Mutations in a nanobody designed against acylphosphatase

The target is acylphosphatase: MTSKHIVVSGRVQGVNFRSAAQDAATDLGIAGWVRNRDDGSVEMLVEGDDDAVERMVGWARQGPSAAEVTDVDVTDTEPQGLSSFEQA

The starting nanobody, numbered sequentially rather than by an antibody scheme: QLQLVESGGGLVQPGGSLRLSCEASGFISDDDLMAWYRQAPGKQRELVAFIIGGGLRMYADSVKGRFTISRDNAKNTVYLQMNSLRPEDTAIYYCAKIDTGGRGSYYVYWGKGTPVTVSS

The predicted pose of the binder on its target:
């Protein structure tokens, strides 16, 4: 079980990033949440199996086709025991 | 620095209710991620509830339907309403502020805790 905090920068809001992240997380069995920040970034907490979380991080570096990701900041966090992935 | 002070803990019978409060010494806003954690004797600290952004609330499976997190930003206070309490809810309950910084940092500011005992 691994948990990571992810901040994605670039042209990442208004491009269905949160919905695409939820779809990707659901397909990978990832729990957590995703939200837009006031500074224009997309912020996520993702937790699940180690391999699934690494795949989710890889997905976040590209995002949906309309996004232009310029930076992804990843920090390890304590697993929180969440059972779903929600858009905030 | 930021201080979080919990109150409202105590001894309660199974099935009872308690309302925990967490007062912050500094300003809190909807952008702040606020949470309650708990630590039972001999166990690791575990998440109980988050409140995120514009009102998304997330709960550990063990407390869903029984506990409600809320915040009152005008009072710099976060609450945990605990209903239908069970002996396994016995723990020290900690308020937390999760500061993500926007710089790739992730800090948890902890309160000192308020003990809750659920015993028949």

Every structure, gain, loss and tie described here is a computed estimate, not a measurement.

The first design makes F50S in CDR2, where the phenylalanine rests against target W33. It underperforms the starting nanobody in silico by a wide margin. No reliable pose emerges, possibly because a small, polar serine cannot replace the ring's hydrophobic surface.

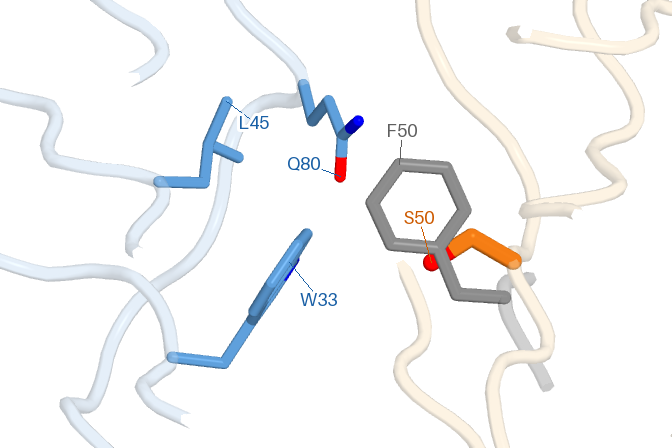
F50S, with the old side chain in gray, the new one in orange, and target W33, L45 and Q80 in blue. In every panel, a dashed line is a polar contact in that particular model; the discussion ignores those that don't recur across predictions.

G53F in CDR2 comes with S105G in CDR3. Binder G53 only grazes target R35, and binder S105 has no steady partner. The pair underperforms the starting nanobody in silico. The complex cannot be modelled with confidence, so the contacts offer no explanation.

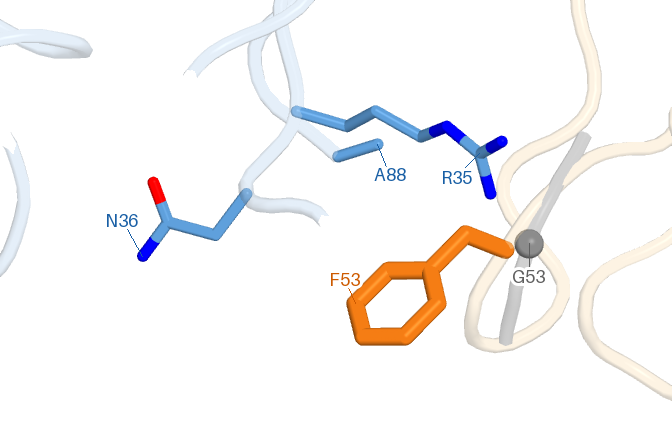
G53F near target R35, N36 and A88.

D31E in CDR1 is combined with S105R. Binder D31 hydrogen-bonds through its backbone to target R35 and lies near the like-charged target D38, while binder S105 is unengaged. This design outperforms the start in silico and becomes the incumbent, the base for further mutations. E31 keeps the backbone bond, lies against target R37 and D38, forms a salt bridge with R37 and hydrogen-bonds to the D38 backbone. R105 just brushes target H5, and binder F50 loses target W33. Glutamate's extra reach is a plausible cause, although the two mutations are not separated here.

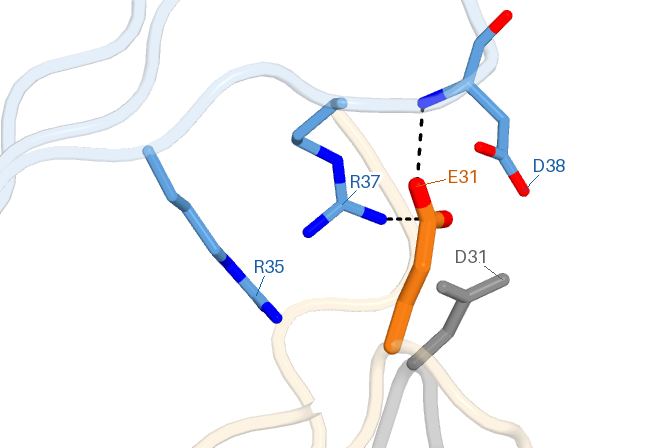
D31E with target R35, R37 and D38.

L33I alters a CDR1 leucine that sits against target W33. In silico it outperforms the incumbent, and it is kept. I33 holds the same contact, while binder F50 shifts from target Q80 to target W33 and L82. Branching closer to the backbone may let this hydrophobic cluster fit together better.

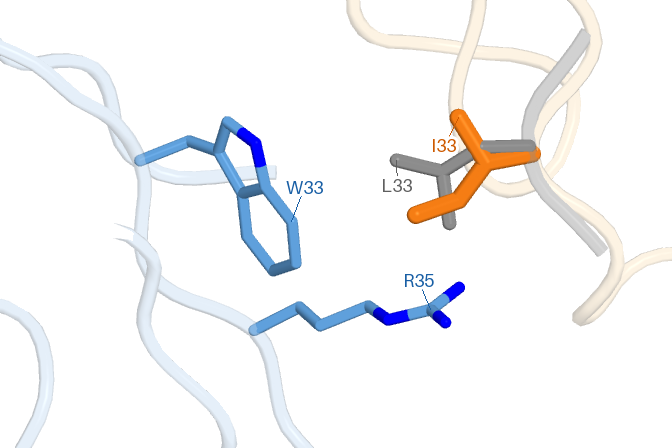
L33I with target W33 and R35.

I33Q puts an amide in place of that isoleucine beside target W33. The design underperforms heavily in silico. Its pose is uncertain, but a polar group is probably costly to bury against the indole ring.

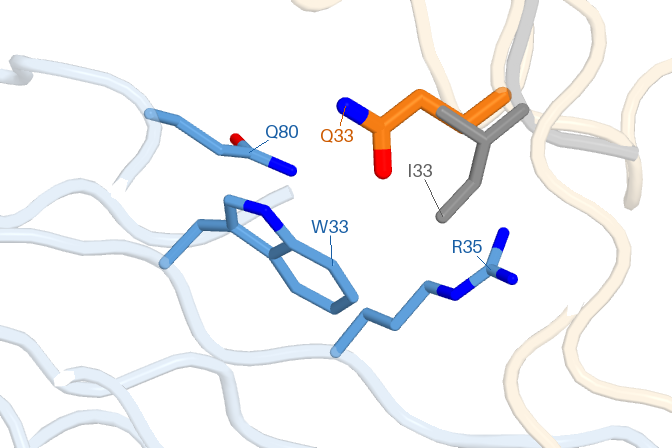
I33Q with target W33, R35 and Q80.

E31D shortens the glutamate that engages target R35, R37 and D38, while Y106L replaces a CDR3 ring lying on target H5 and T77. Together they underperform the incumbent in silico. D31 keeps the backbone bond to target R35 but loses the salt bridge and the bond to target D38. L106 retains the tyrosine's partners with a smaller surface, so either mutation could be responsible.

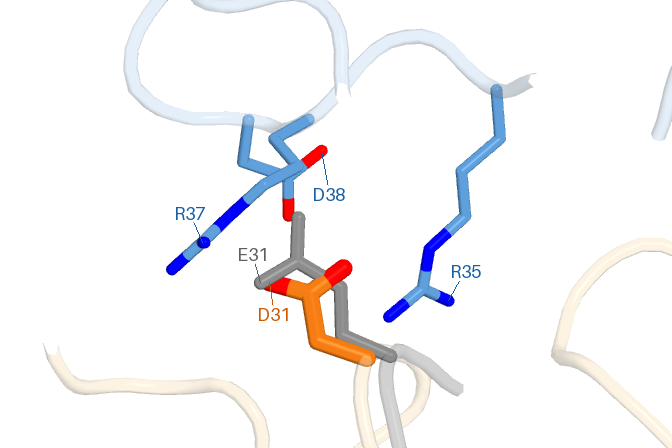
E31D with target R35, R37 and D38.

M58R and T100S are made together. In CDR2, M58 nestles among target G32, W33, L82 and E86; in CDR3, T100 touches target H5 and hydrogen-bonds to target R37 and E43. The result greatly underperforms in silico. It yields no dependable pose, and the cost could come from charge in a mostly nonpolar site, from losing threonine's methyl, or from both.

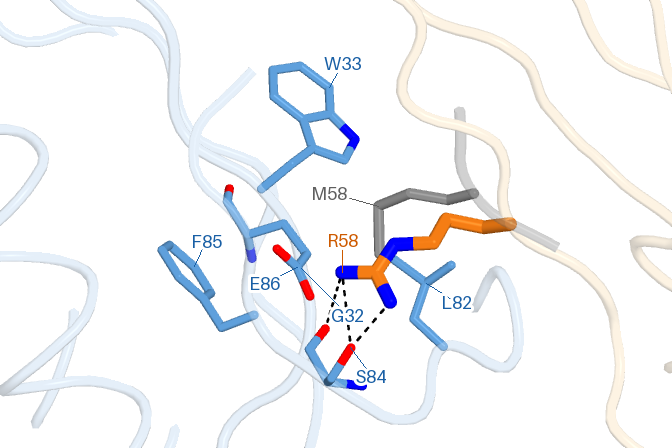
M58R among target G32, W33, L82, F85 and E86.

M58R alone replaces the methionine touching target G32, W33, L82 and E86. In silico this underperforms the incumbent by a large margin, again without a trustworthy pose. Arginine is thus enough to cause a large loss, probably because its charged tip suits target W33 and L82 poorly.

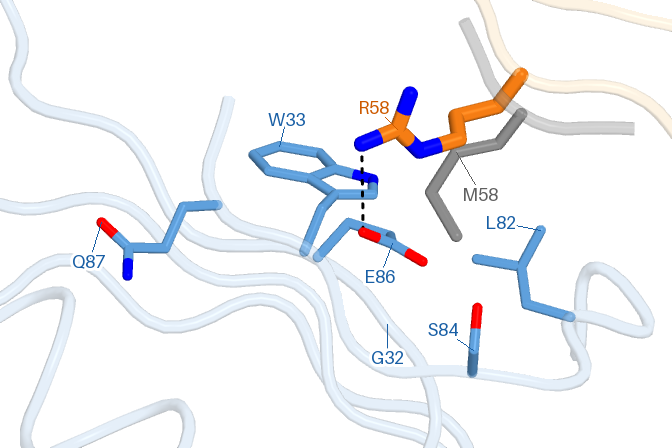
M58R among target G32, W33, L82, E86 and Q87.

M58Y brings a ring to the methionine's site among target G32, W33, L82 and E86. It underperforms in silico. Of those partners Y58 keeps only L82, and it adds a hydrogen bond to the backbone of target S83, which apparently does not repay the lost packing.

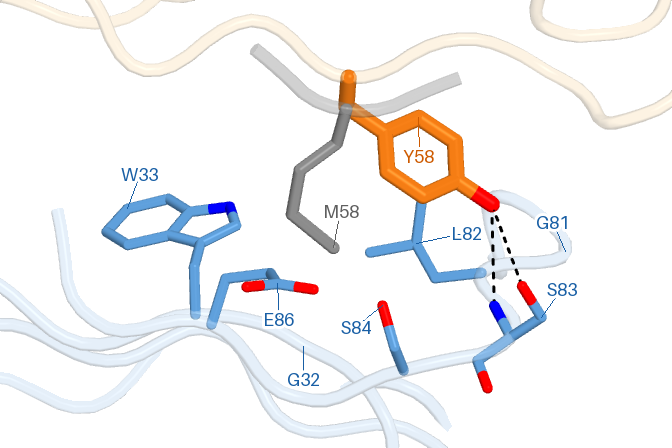
M58Y with target G32, W33, L82, S83 and E86.

D30L changes a CDR1 aspartate that only skims target R35. The design is about level with the incumbent in silico and is not kept. L30 makes no lasting contact, suggesting that the position is peripheral.

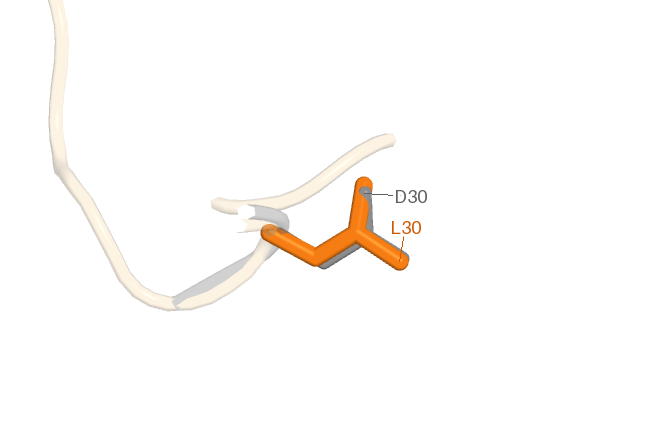
D30L, with no target residue close enough to draw.

L56F, at a CDR2 leucine touching target E86 and A88, is paired with M58R at the methionine contacting target G32, W33, L82 and E86. The combination underperforms in silico. F56 keeps the leucine's partners and adds target W33, while R58 touches target L82 and forms a salt bridge with target E86. Hydrogen bonds from binder Y37 to target Q80 and from binder D61 to target S83 disappear. The loss is smaller than with M58R alone, perhaps because F56 covers the tryptophan that the methionine leaves.

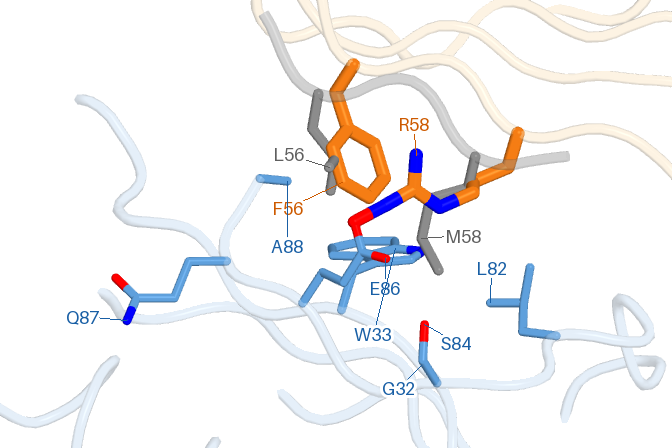
M58R and L56F with target W33, L82, E86 and A88.

Y106W enlarges the CDR3 ring that lies on target H5 and T77. It outperforms the incumbent in silico and is carried forward. W106 keeps both contacts and also reaches target W33 and L45, so the larger ring likely fills more of this hydrophobic surface. Nearby, binder R103 gains a salt bridge to target D73, and binder R105 a backbone hydrogen bond to target H5. Binder F50 trades target W33 for Q80.

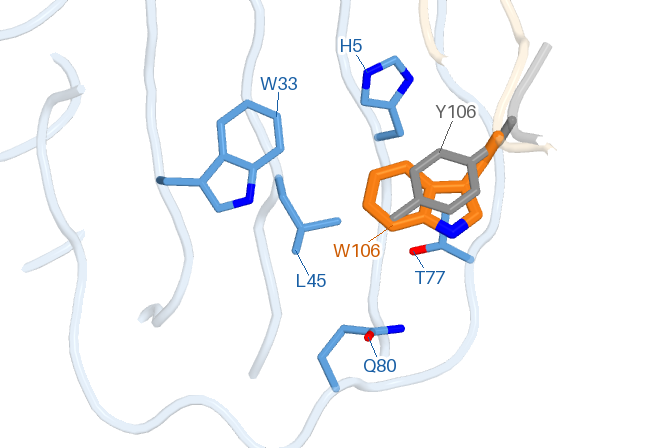
Y106W with target H5, W33, L45, T77 and Q80.

I52V and L56G trim two CDR2 side chains, the first touching target W33 and R35 and the second target E86 and A88. In silico the design underperforms severely. V52 touches only target A88, and G56 has no stable contact. Lost packing is the likely cause, though each mutation's share is unknown.

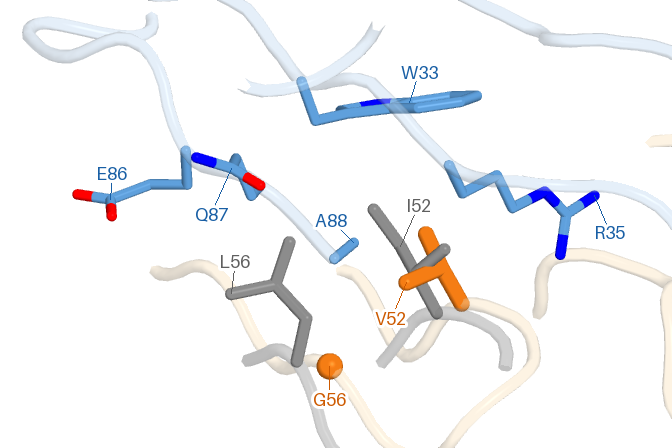
I52V and L56G with target W33, R35, E86 and A88.

E31L removes the carboxylate that pairs with target R37 and bonds to the backbone of target D38. This design underperforms the incumbent in silico. L31 retains only the backbone bond to target R35, suggesting that glutamate's contacts are worth more than relief from the nearby negative charge.

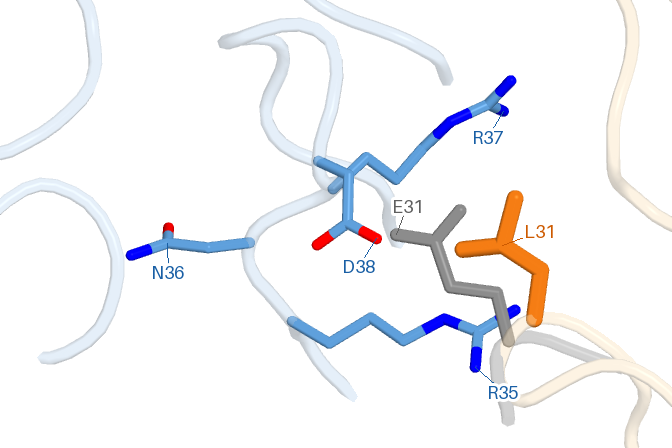
E31L with target R35, N36, R37 and D38.

E31D, now on its own, shortens the same glutamate at target R35, R37 and D38. The shorter acid underperforms in silico. D31 still forms a salt bridge with target R37, but it loses the packing and backbone bond to target D38 while staying near that residue's charge. Length therefore seems to matter as well as charge.

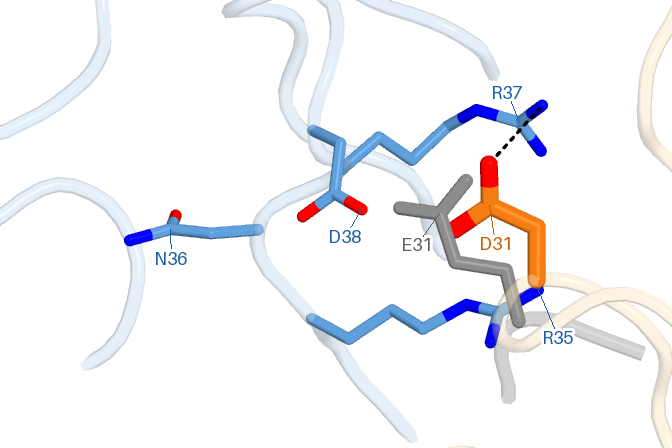
E31D with target R35, N36, R37 and D38.

M58L puts a branched side chain where methionine meets target G32, W33, L82 and E86. In silico it underperforms the incumbent. L58 keeps all of these except G32, which hints that the slender, flexible methionine reaches further into the site.

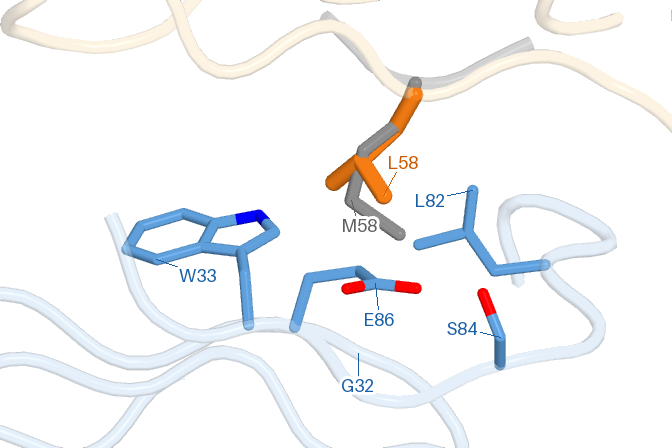
M58L with target G32, W33, L82 and E86.

R103L removes a CDR3 arginine that forms salt bridges with target D71 and D73. It roughly ties the incumbent in silico, and the arginine stays. L103 has no persistent contact, so those bridges seem to add little, as is common for ion pairs exposed to water.

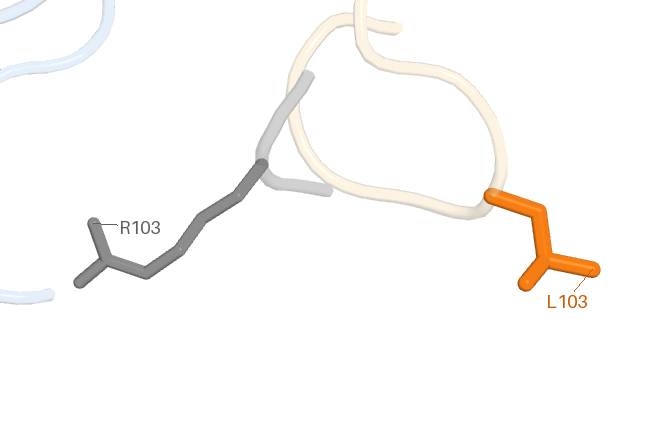
R103L, with the old binder laid onto the new pose and no target residue close enough to draw.

M58F exchanges the methionine among target G32, W33, L82 and E86 for a nonpolar ring. The design underperforms in silico. F58 touches only target L82, suggesting that hydrophobicity is not enough when the shape is rigid and flat.

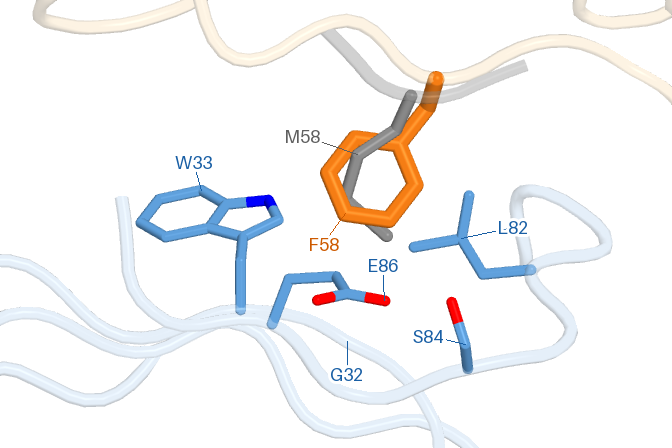
M58F with target G32, W33, L82 and E86.

L56F is combined with R57T in CDR2. Binder L56 lies against target E86 and A88, and binder R57 has no regular partner. The pair outperforms the incumbent in silico, and both mutations are kept. F56 has the same partners as the leucine, and T57 lightly touches target E86. A broader packing surface or a change in loop shape could help, but the contacts do not settle which mutation matters.

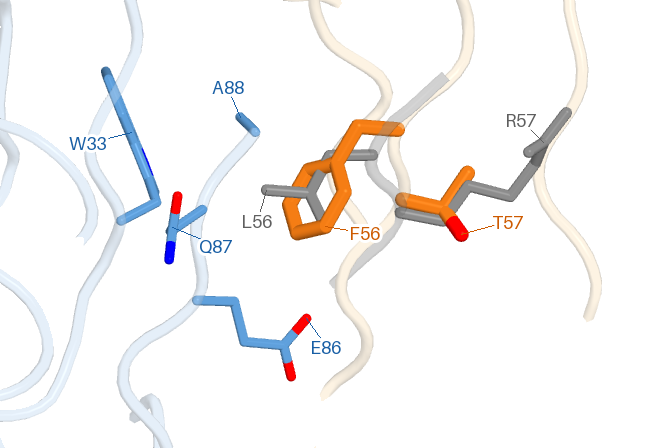
L56F and R57T with target W33, E86, Q87 and A88.

The best design overall carries D31E, L33I, L56F, R57T, S105R and Y106W. It has a confidently predicted interface and far outperforms the starting nanobody in silico: QLQLVESGGGLVQPGGSLRLSCEASGFISDEDIMAWYRQAPGKQRELVAFIIGGGFTMYADSVKGRFTISRDNAKNTVYLQMNSLRPEDTAIYYCAKIDTGGRGRWYVYWGKGTPVTVSS

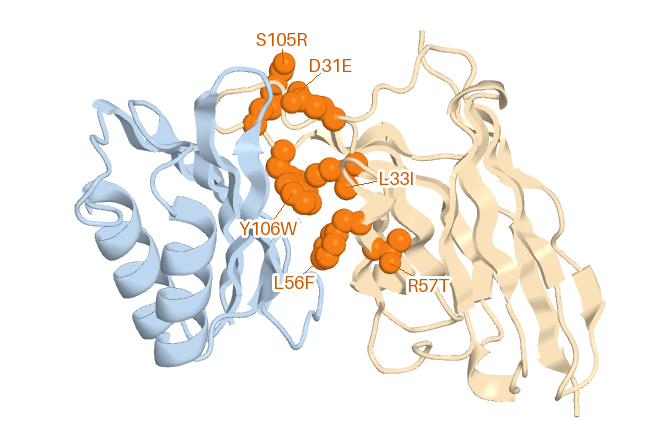
The whole final complex, with the target in pale blue, the binder in pale orange and the side chains that differ from the start as orange spheres.

The predictions favor a binder that surrounds target W33 and its neighbors with well-fitted hydrophobic side chains. On the binder, that means isoleucine at 33, flexible methionine at 58, and tryptophan at 106 to span target H5, W33, L45 and T77. They also favor keeping binder F50 and bulk at 52 and 56, although those two positions are only changed alongside other mutations. At the polar edge, glutamate at binder position 31 is preferred, reaching both target R37 and the backbone of target D38. Binder T100 also hydrogen-bonds there, but is not tested alone.

The changes to avoid, by the same predictions, are polar replacements at binder positions 33 and 50, arginine, leucine or a ring at 58, a shorter or nonpolar side chain at 31, and trimming 52 and 56 together. Binder D30 and R103 each accept leucine with little predicted effect.